The target was the vesicle-fusing ATPase from the nasuta subgroup, possibly a single domain of it.

Target sequence: MVSEMVHRMRVIKCPSDEQSLTNKAIVNSADFTEEVKYVDISPGPGQHYKFALEKISDLPRGHVGFSLVQRKWAILSINQEIHVRPYRFDASADIITLVSFETDFLQKKTITQEPYDSDEMAKEFIMQFSGMALTVGQTLVFHFKDKKLLGLDVKTLEAIDPRTVGDGKEAKTRNVRFGRILGNTVVQFEKAENSVLNLQGRFT

Starting minibinder sequence: MRKRLKHYGKRYEGRLYFFFINIDEDKGKVSIFVVDAETDDTFLVKLTFDGDEDIDIEKYFDDIILYFIENKPESIRLFSQ

Here is the predicted structure of the unmutated complex.
């Protein structure tokens, strides 16, 4: 029997830098059954944020770990109690075909003049993050090779328009507010306004 | 640009599949990324062509879908007419 029980959980920091780089909500594997892959968190009335889960054995039960970047986006405080609910995407509507990011260095003082190849970044992003939940306006951390960390702001998400699915004809896409990405998602990077990032490849 | 991406959806016996077709004309390669929308299972299928690189995917789409659903192959061979 699948439980959709609402959990009351306490916000803590990610236990390691490695887990902060996953861009997932970190939970104890005992707090959710195996089939729960996503959650909708609610810090307060009318507030909803979607995350993929990373399940580990050594996080305190009843706690959920978030990175600083995630806490800024979802307006979370350390030790805050929040509601966490298992979430299922509607596969007919929420599979992302394209994401575009506004891209900058994560930290203002941690920069480089080295070029960042957006085509290679797209391949690496998919390799690291296939299956992620994304929302327009969300910020992610991205470590590309051995270079300085990037902050990615989700600008645009497109998904297949389910009303256009039919008899072997090419389906159309539409803009969506949130969804999940897969191994075939097109990933585009744009340099953020006033960024000094040396971004090469497919600028729009 | 010799790379194209096409999106298809197909309901087969009540089950929805998405087919994401990446055509790389420069390398003569076509791949299909398939999602079973009910289970979230994903599959990568490589197409090989007998003949030339001017394949019309829509001509073969029903055959590709049926073969995939029955066999879940890693590759499918197509014959250009």
């Amino acid at each position: 029997m699948v439980s959709e029980m609402v959990h009351r959980m306490r916000v803590i920091k990610c236990p390691s830098d490695e887990q902060s780089l996953t861009n997932k909500a970190i939970v104890n594997s005992a707090d959710f059954t195996e089939e729960v892959k996503y959650v909708d968190i609610s810090p307060g009335p009318g507030q909803h944020y979607k995350f993929a889960l990373e399940k580990i054995s050594d996080l305190p039960r009843g706690h959920v770990g978030f990175s600083l970047v995630q806490r800024k986006w979802a307006i979370l405080s350390i030790n805050q109690e929040i509601h966490v609910r298992p979430y299922r995407f509607d596969a007919s509507a929420d599979i992302i075909t394209l994401v575009s990011f506004e891209t900058d260095f994560l930290q203002k003082k941690t920069i480089t003049q080295e070029p960042y190849d957006s085509d290679e970044m797209a391949k690496e992003f998919i390799m690291q993050f296939s299956g992620m939940a994304l929302t327009v306006g969300q910020t992610l951390v991205f470590h590309f090779k051995d270079k300085k960390l990037l902050g990615l702001d989700v600008k645009t998400l497109e998904a297949i328009d389910p009303r256009t699915v039919g008899d072997g004809k090419e389906a159309k896409t539409r803009n969506v507010r949130f969804g999940r990405i897969l191994g075939n998602t097109v990933v585009q990077f744009e340099k953020a306004e006033n960024s000094v990032l040396n971004l090469q490849g497919r600028f729009t | 640009m010799r790379k194209r991406l096409k999106h298809y959806g197909k309901r087969y016996e009540g089950r929805l599949y998405f087919f994401f077709i990446n055509i790389d004309e420069d390398k003569g390669k076509v791949s299909i990324f398939v999602v079973d929308a009910e289970t979230d299972d994903t599959f990568l299928v490589k197409l090989t062509f007998d003949g030339d690189e001017d394949i019309d995917i829509e001509k073969y789409f029903d055959d590709i879908i049926l073969y995939f659903i029955e066999n879940k192959p890693e590759s499918i061979r197509l014959f250009s007419q």

Every structure and binding outcome here came from prediction, and nothing was measured.

With p.Lys6Asn/p.Leu16Tyr/p.Phe33Trp in place, the binder was predicted to bind worse than the reference, meaning the best design so far, here the starting sequence. On its first three strands, Lys6 had rested against target Glu170, Leu16 against Ser92, and Phe33 against the Leu182–Asn184 loop. The variant had no reliable pose. Losing a positive charge near Glu170 or crowding the surface with larger rings could each have been responsible.

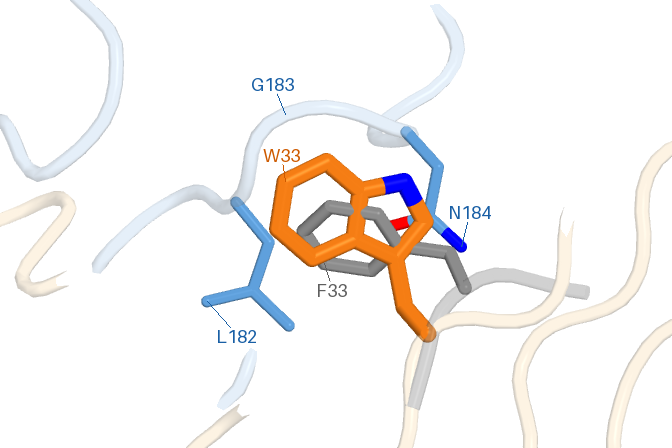
The p.Phe33Trp edit beside target Leu182, Gly183 and Asn184, with the old side chain gray, the new one orange and target residues blue. The close-ups each come from a single predicted structure, whose polar contacts are dashed; the discussion ignores those that don't recur across predictions.

Binding was evaluated for p.Glu58Asn, which neither helped nor hurt in the prediction. Glu58, on the binder's helix, had only grazed target Glu170, so removing its charge probably mattered little. The variant could not be placed with confidence, and the edit was not kept.

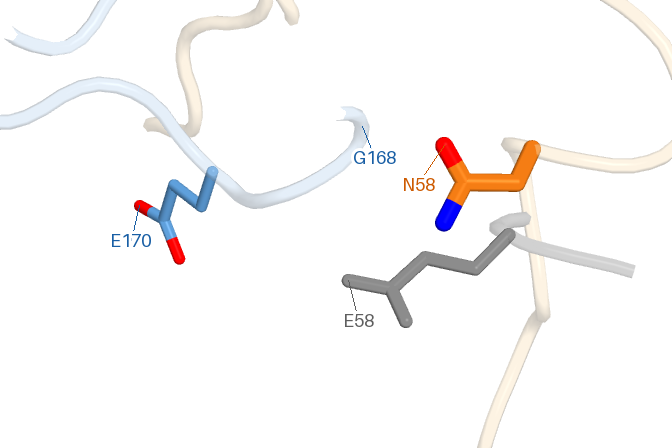
The p.Glu58Asn edit with target Gly168 and Glu170.

The p.His7Tyr/p.Ala37Val variant was expected to bind more tightly and became the reference. On the binder's first strand, Tyr7 retained histidine's packing against target Thr97 and Ile160 and its main-chain hydrogen bond with Ala171, while also reaching Thr173. In a binder loop, Val37 added target Ser92 to the existing Ala91 contact.

Elsewhere, binder Phe18 gained target Val165, while Leu16, Phe33 and Val35 eased away from target Ser92, Gly183 and Ile95, respectively. Both larger side chains plausibly covered more surface, but their contributions were not separated.

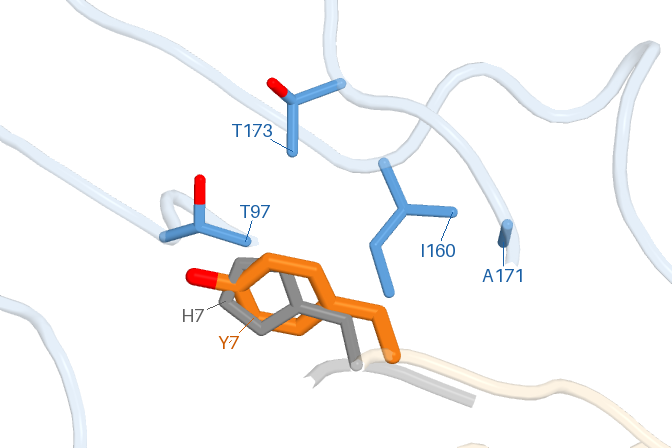
The p.His7Tyr edit with target Thr97, Ile160, Ala171 and Thr173.

For p.Tyr8Gln/p.Asp40Met, predicted binding suffered badly. Tyr8, on the binder's first strand, had lain against target Lys169 and Glu170, and Asp40, on its fourth, had formed a salt bridge with target Arg180. Glutamine lacks the broad ring and methionine the charge, so either loss could have contributed. No dependable pose emerged to distinguish them.

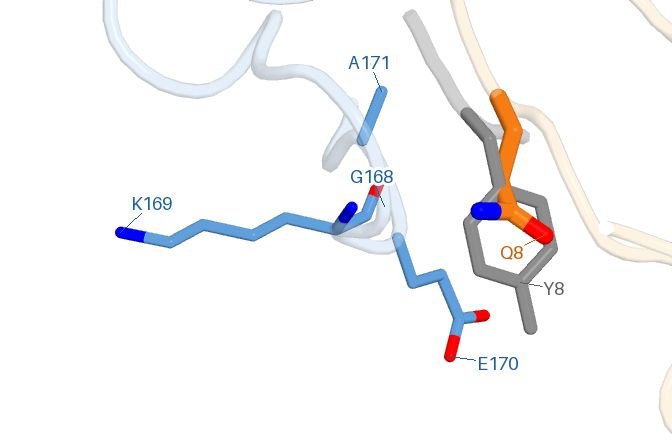
The p.Tyr8Gln edit with target Gly168, Lys169, Glu170 and Ala171.

With p.Met1Arg/p.Tyr8Leu/p.Leu16Phe in place, modelled binding was far worse, again without a trustworthy pose. The binder's terminal Met1 had only brushed target Phe203, and Leu16 had been similarly marginal at Ser92 and Val165. Tyr8 had the firmest contacts of the three. Its removal in both this variant and the previous one suggested that the ring mattered, though it was never changed alone.

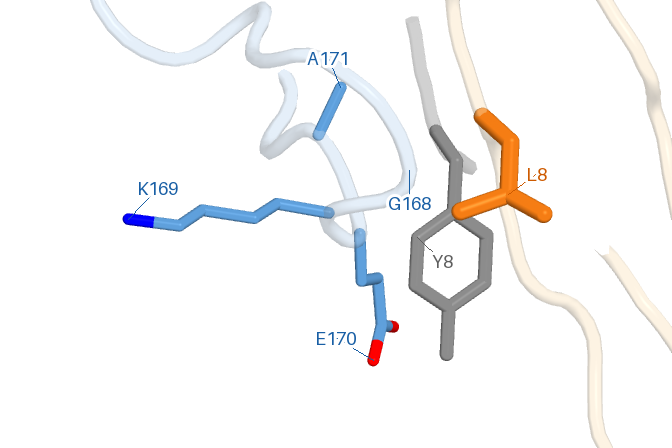
The p.Tyr8Leu edit with target Gly168, Lys169, Glu170 and Ala171.

Evaluation of p.Phe18Tyr showed a large gain in predicted binding, and this variant became the reference. On the binder's second strand, Phe18 had nestled against target Ser92, Ile95, Ile160 and Val165. Tyrosine kept all but Ile95 and hydrogen-bonded to the backbone of Ser92. Its hydroxyl apparently suited a site where nonpolar side chains adjoin an available backbone group.

The pose also shifted. Binder Gly9 formed a main-chain hydrogen bond with target Gly168, Lys10 made a salt bridge with target Asp167, and Leu5 met target Val186, while Phe20 stopped packing against target Asn184. The benefit probably reflected this wider reseating too.

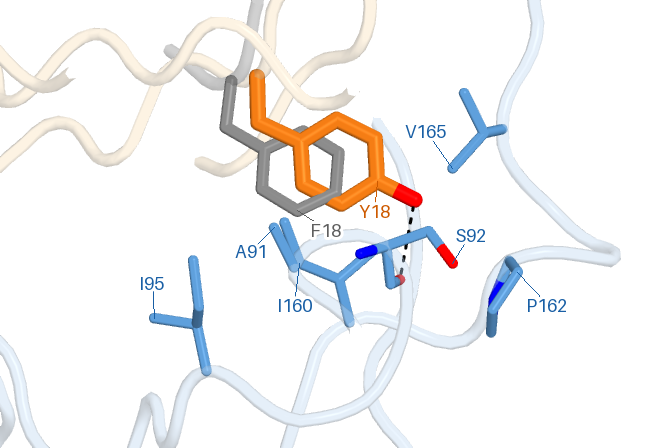
The p.Phe18Tyr edit with target Ala91, Ser92, Ile95, Ile160, Pro162 and Val165.

Taken alone, p.Phe20Leu was predicted to bind less tightly than the reference. Phe20, also on the binder's second strand, had spanned target Ile95, Thr97, Ile160 and Leu182. Leucine packed only against Ile160, although the backbone hydrogen bond to target Asn184 survived. The smaller side chain seemed unable to cover this largely hydrophobic patch.

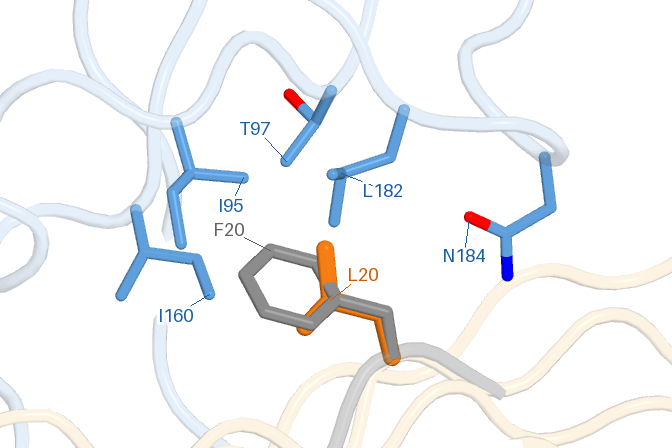
The p.Phe20Leu edit with target Ile95, Thr97, Ile160, Leu182 and Asn184.

With p.Phe20Leu/p.Glu70Asn/p.Leu78Glu, computed binding suffered. Leu20 reached target Ile160 and Leu182 this time but still missed Ile95 and Thr97, and binder Asn22 lost its hydrogen bond and packing with target Asn184. Binder positions 70, in the helix, and 78, in a loop, had no consistent target contact before or after, leaving the missing ring as the likeliest cause.

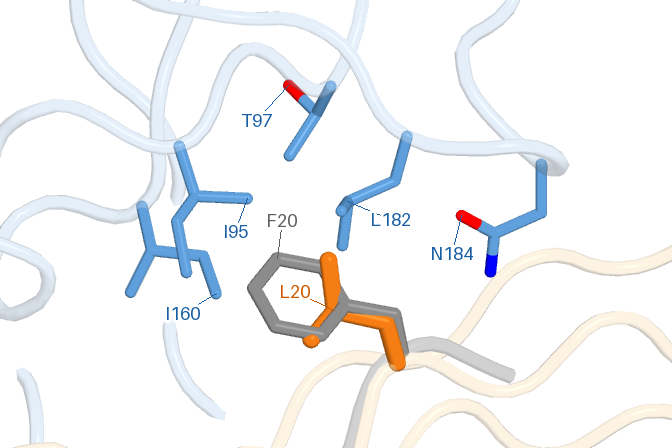
This variant's p.Phe20Leu edit with target Ile95, Thr97, Ile160, Leu182 and Asn184.

With p.Leu5Ser/p.Ile21Ala/p.Glu70Asn in place, the binder was predicted to bind better, and all three edits were carried into the reference. On the first strand, Ser5 only skimmed target Val186, where leucine had packed. Position 21, on the second, stayed marginal to target Asn184, position 70 remained clear of the target, and binder Tyr8 lost a contact with target Gly168. These contacts did not explain the gain, and no single edit could be credited.

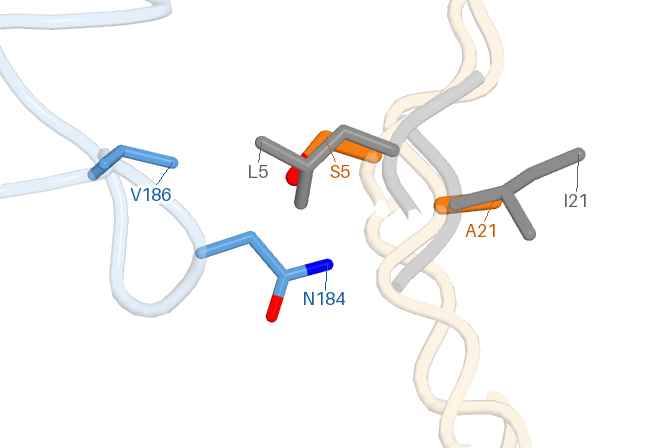
The p.Leu5Ser/p.Ile21Ala edits with target Asn184 and Val186.

Binding was evaluated for p.Thr42Lys/p.Ile76Ser, which made little predicted difference and was not retained. Thr42, on the binder's fourth strand, had lightly touched target Arg180 and Leu182. Lysine put a positive charge near Arg180, a potentially repulsive pairing with no evident net cost here. Binder loop position 76 had no lasting contact in either form.

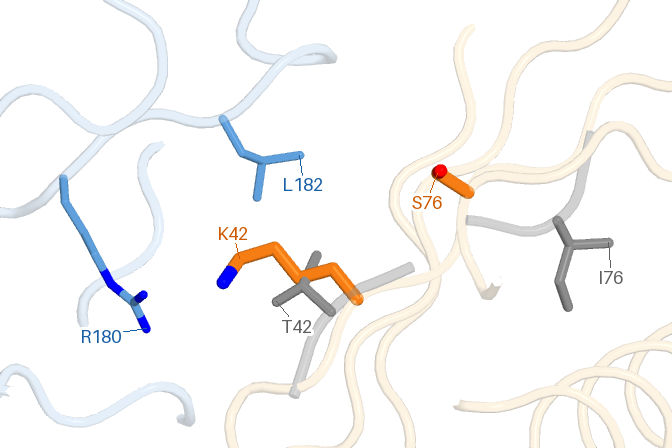
The p.Thr42Lys/p.Ile76Ser edits, shown with target Arg180 and Leu182.

The p.Tyr18Trp/p.Glu58Pro variant was expected to bind less tightly than the reference. Binder Trp18 kept tyrosine's packing and added target Pro162, but its hydrogen bond went to the backbone of Ala91 instead of Ser92. Binder Pro58 settled against target Gly168, which glutamate had just grazed. The extra contact brought no net benefit, perhaps because the bulkier ring fitted less well or because proline strained the helix.

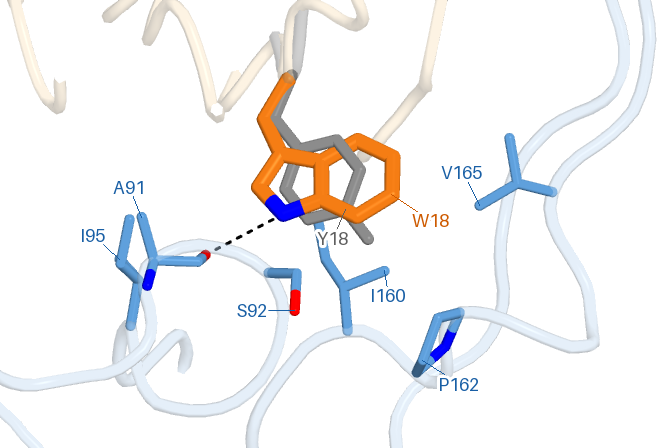
The p.Tyr18Trp edit with target Ala91, Ser92, Ile95, Ile160, Pro162 and Val165.

As for p.Phe61Ile, predicted binding was essentially unaffected, and the reference stood. Either side chain at this position in the binder's helix lay against target Gly168, suggesting that a ring was unnecessary. Binder Lys10, Asn22 and Glu58 gained contacts with target Gly168, Asn184 and Lys169, respectively, while binder Arg11 lost its backbone hydrogen bond to target Asp167.

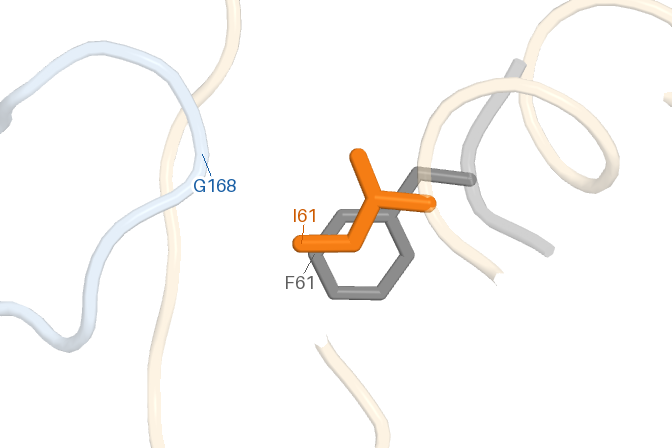
The p.Phe61Ile edit with target Gly168.

With p.Glu53Lys in place, modelled binding stayed about the same. Neither residue engaged the target steadily from this binder loop, which probably explained why reversing the charge was tolerated. The reference kept Glu53.

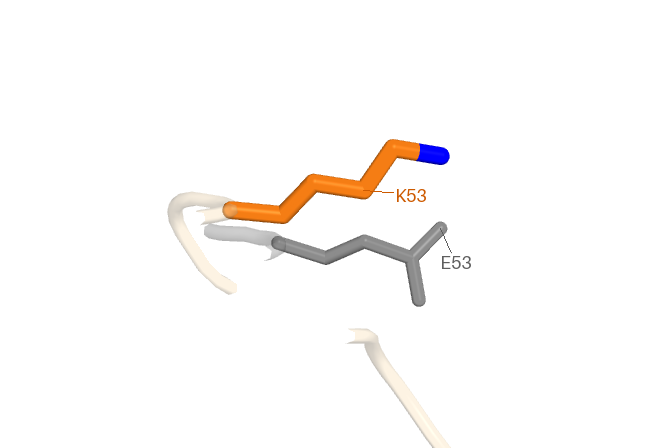
The p.Glu53Lys edit, with no target residue near enough to be drawn.

When p.Phe20Leu/p.Thr42Lys/p.Phe61Ile was evaluated, it hurt predicted binding severely. The pose moved, and binder Leu20 left the hydrophobic patch for target Asn184 and Val186. Binder Lys42 and Ile61 only brushed target Gly183 and Gly168, respectively. Binder Tyr7 exchanged target Ile160 and Thr173 for Asn184, and Arg11 lost its bond to target Asp167. A new salt bridge from binder Lys6 to target Glu170 did not compensate.

The edits at 42 and 61 had appeared in neutral variants, so losing Phe20 probably drove the decline, with the combination making it steeper.

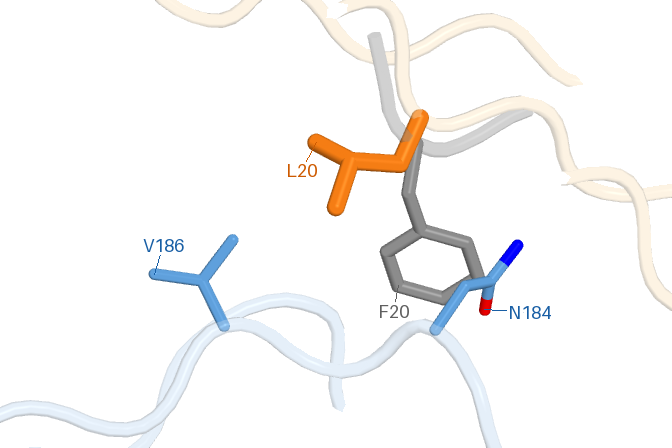
The p.Phe20Leu edit with target Asn184 and Val186, the old binder overlaid on the new pose.

The p.Leu47Ile/p.Phe61Ile variant was expected to bind about as tightly as the reference and was not adopted. Position 47, on the binder's fourth strand, stayed out of regular contact, and Ile61 again took the ring's place against target Gly168. As with that edit alone, binder Lys10 gained Gly168 and Arg11 lost its bond to target Asp167, apparently an even trade.

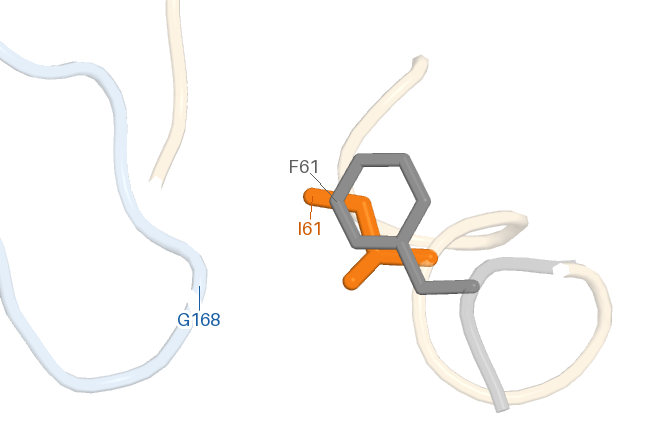
This variant's p.Phe61Ile edit with target Gly168.

With p.Arg11Gln, computed binding was largely unaffected, so arginine stayed. Glutamine preserved the backbone hydrogen bond from the binder's first strand to target Asp167 and added some packing there. A bond made through the main chain plausibly had little need of the positive side chain.

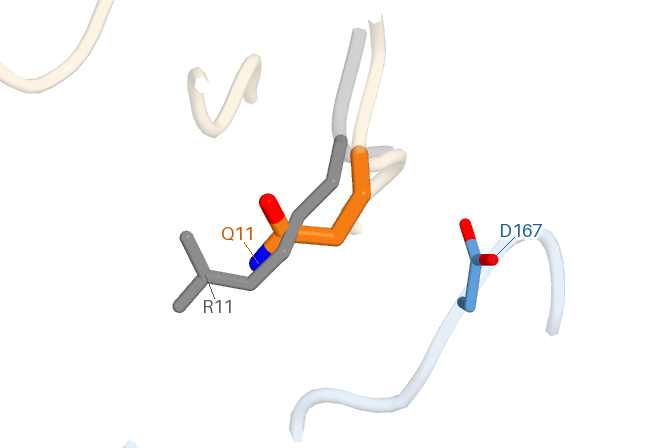
The p.Arg11Gln edit with target Asp167.

With p.Glu58Thr in place, the binder was predicted to bind about the same, and the reference was unchanged. Threonine, like glutamate, only skirted target Gly168, consistent with this part of the binder's helix being peripheral.

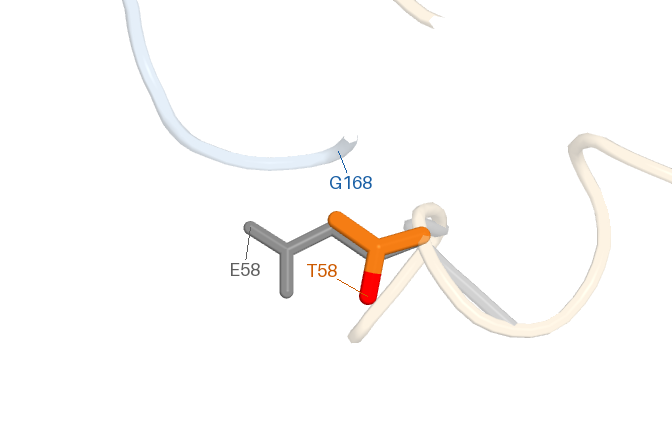
The p.Glu58Thr edit with target Gly168.

The best design overall carried p.Leu5Ser/p.His7Tyr/p.Phe18Tyr/p.Ile21Ala/p.Ala37Val/p.Glu70Asn. It was predicted to bind far better than the starting design, with a confidently modelled interface.

Final minibinder sequence: MRKRSKYYGKRYEGRLYYFFANIDEDKGKVSIFVVDVETDDTFLVKLTFDGDEDIDIEKYFDDIILYFINNKPESIRLFSQ

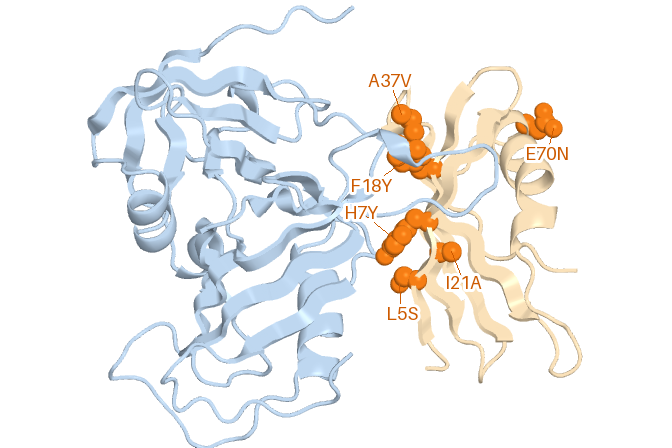
The whole final complex, with the target pale blue, the binder pale orange and side chains that differ from the start as orange spheres.

Overall, the predictions favored aromatic side chains around target Ile160. The clearest evidence was for binder Tyr18, which combined packing on Ile160 and Val165 with a hydrogen bond to the Ser92 backbone, and for binder Phe20, which covered Ile95, Thr97, Ile160 and Leu182. Binder Tyr7 against target Thr97, Ile160 and Thr173, and Val37 against target Ala91 and Ser92, were supported only as a pair.

They also favored a first strand lying along the target's Asp167–Ala171 loop, held by backbone hydrogen bonds from binder positions 7, 9 and 11. Tyr8 against target Lys169 and Glu170, Phe33 on the target's Leu182–Asn184 loop and the acidic Asp40 opposite target Arg180 appeared worth preserving, although each was changed only in combination.

The predictions argued most firmly against shrinking binder Phe20 to leucine, and more tentatively against replacing Tyr8, neutralizing Asp40, enlarging Tyr18 to tryptophan or putting proline at 58. Binder positions 11, 53 and 61 tolerated the substitutions tried, as did 58 with small polar residues, but none of these offered a predicted gain.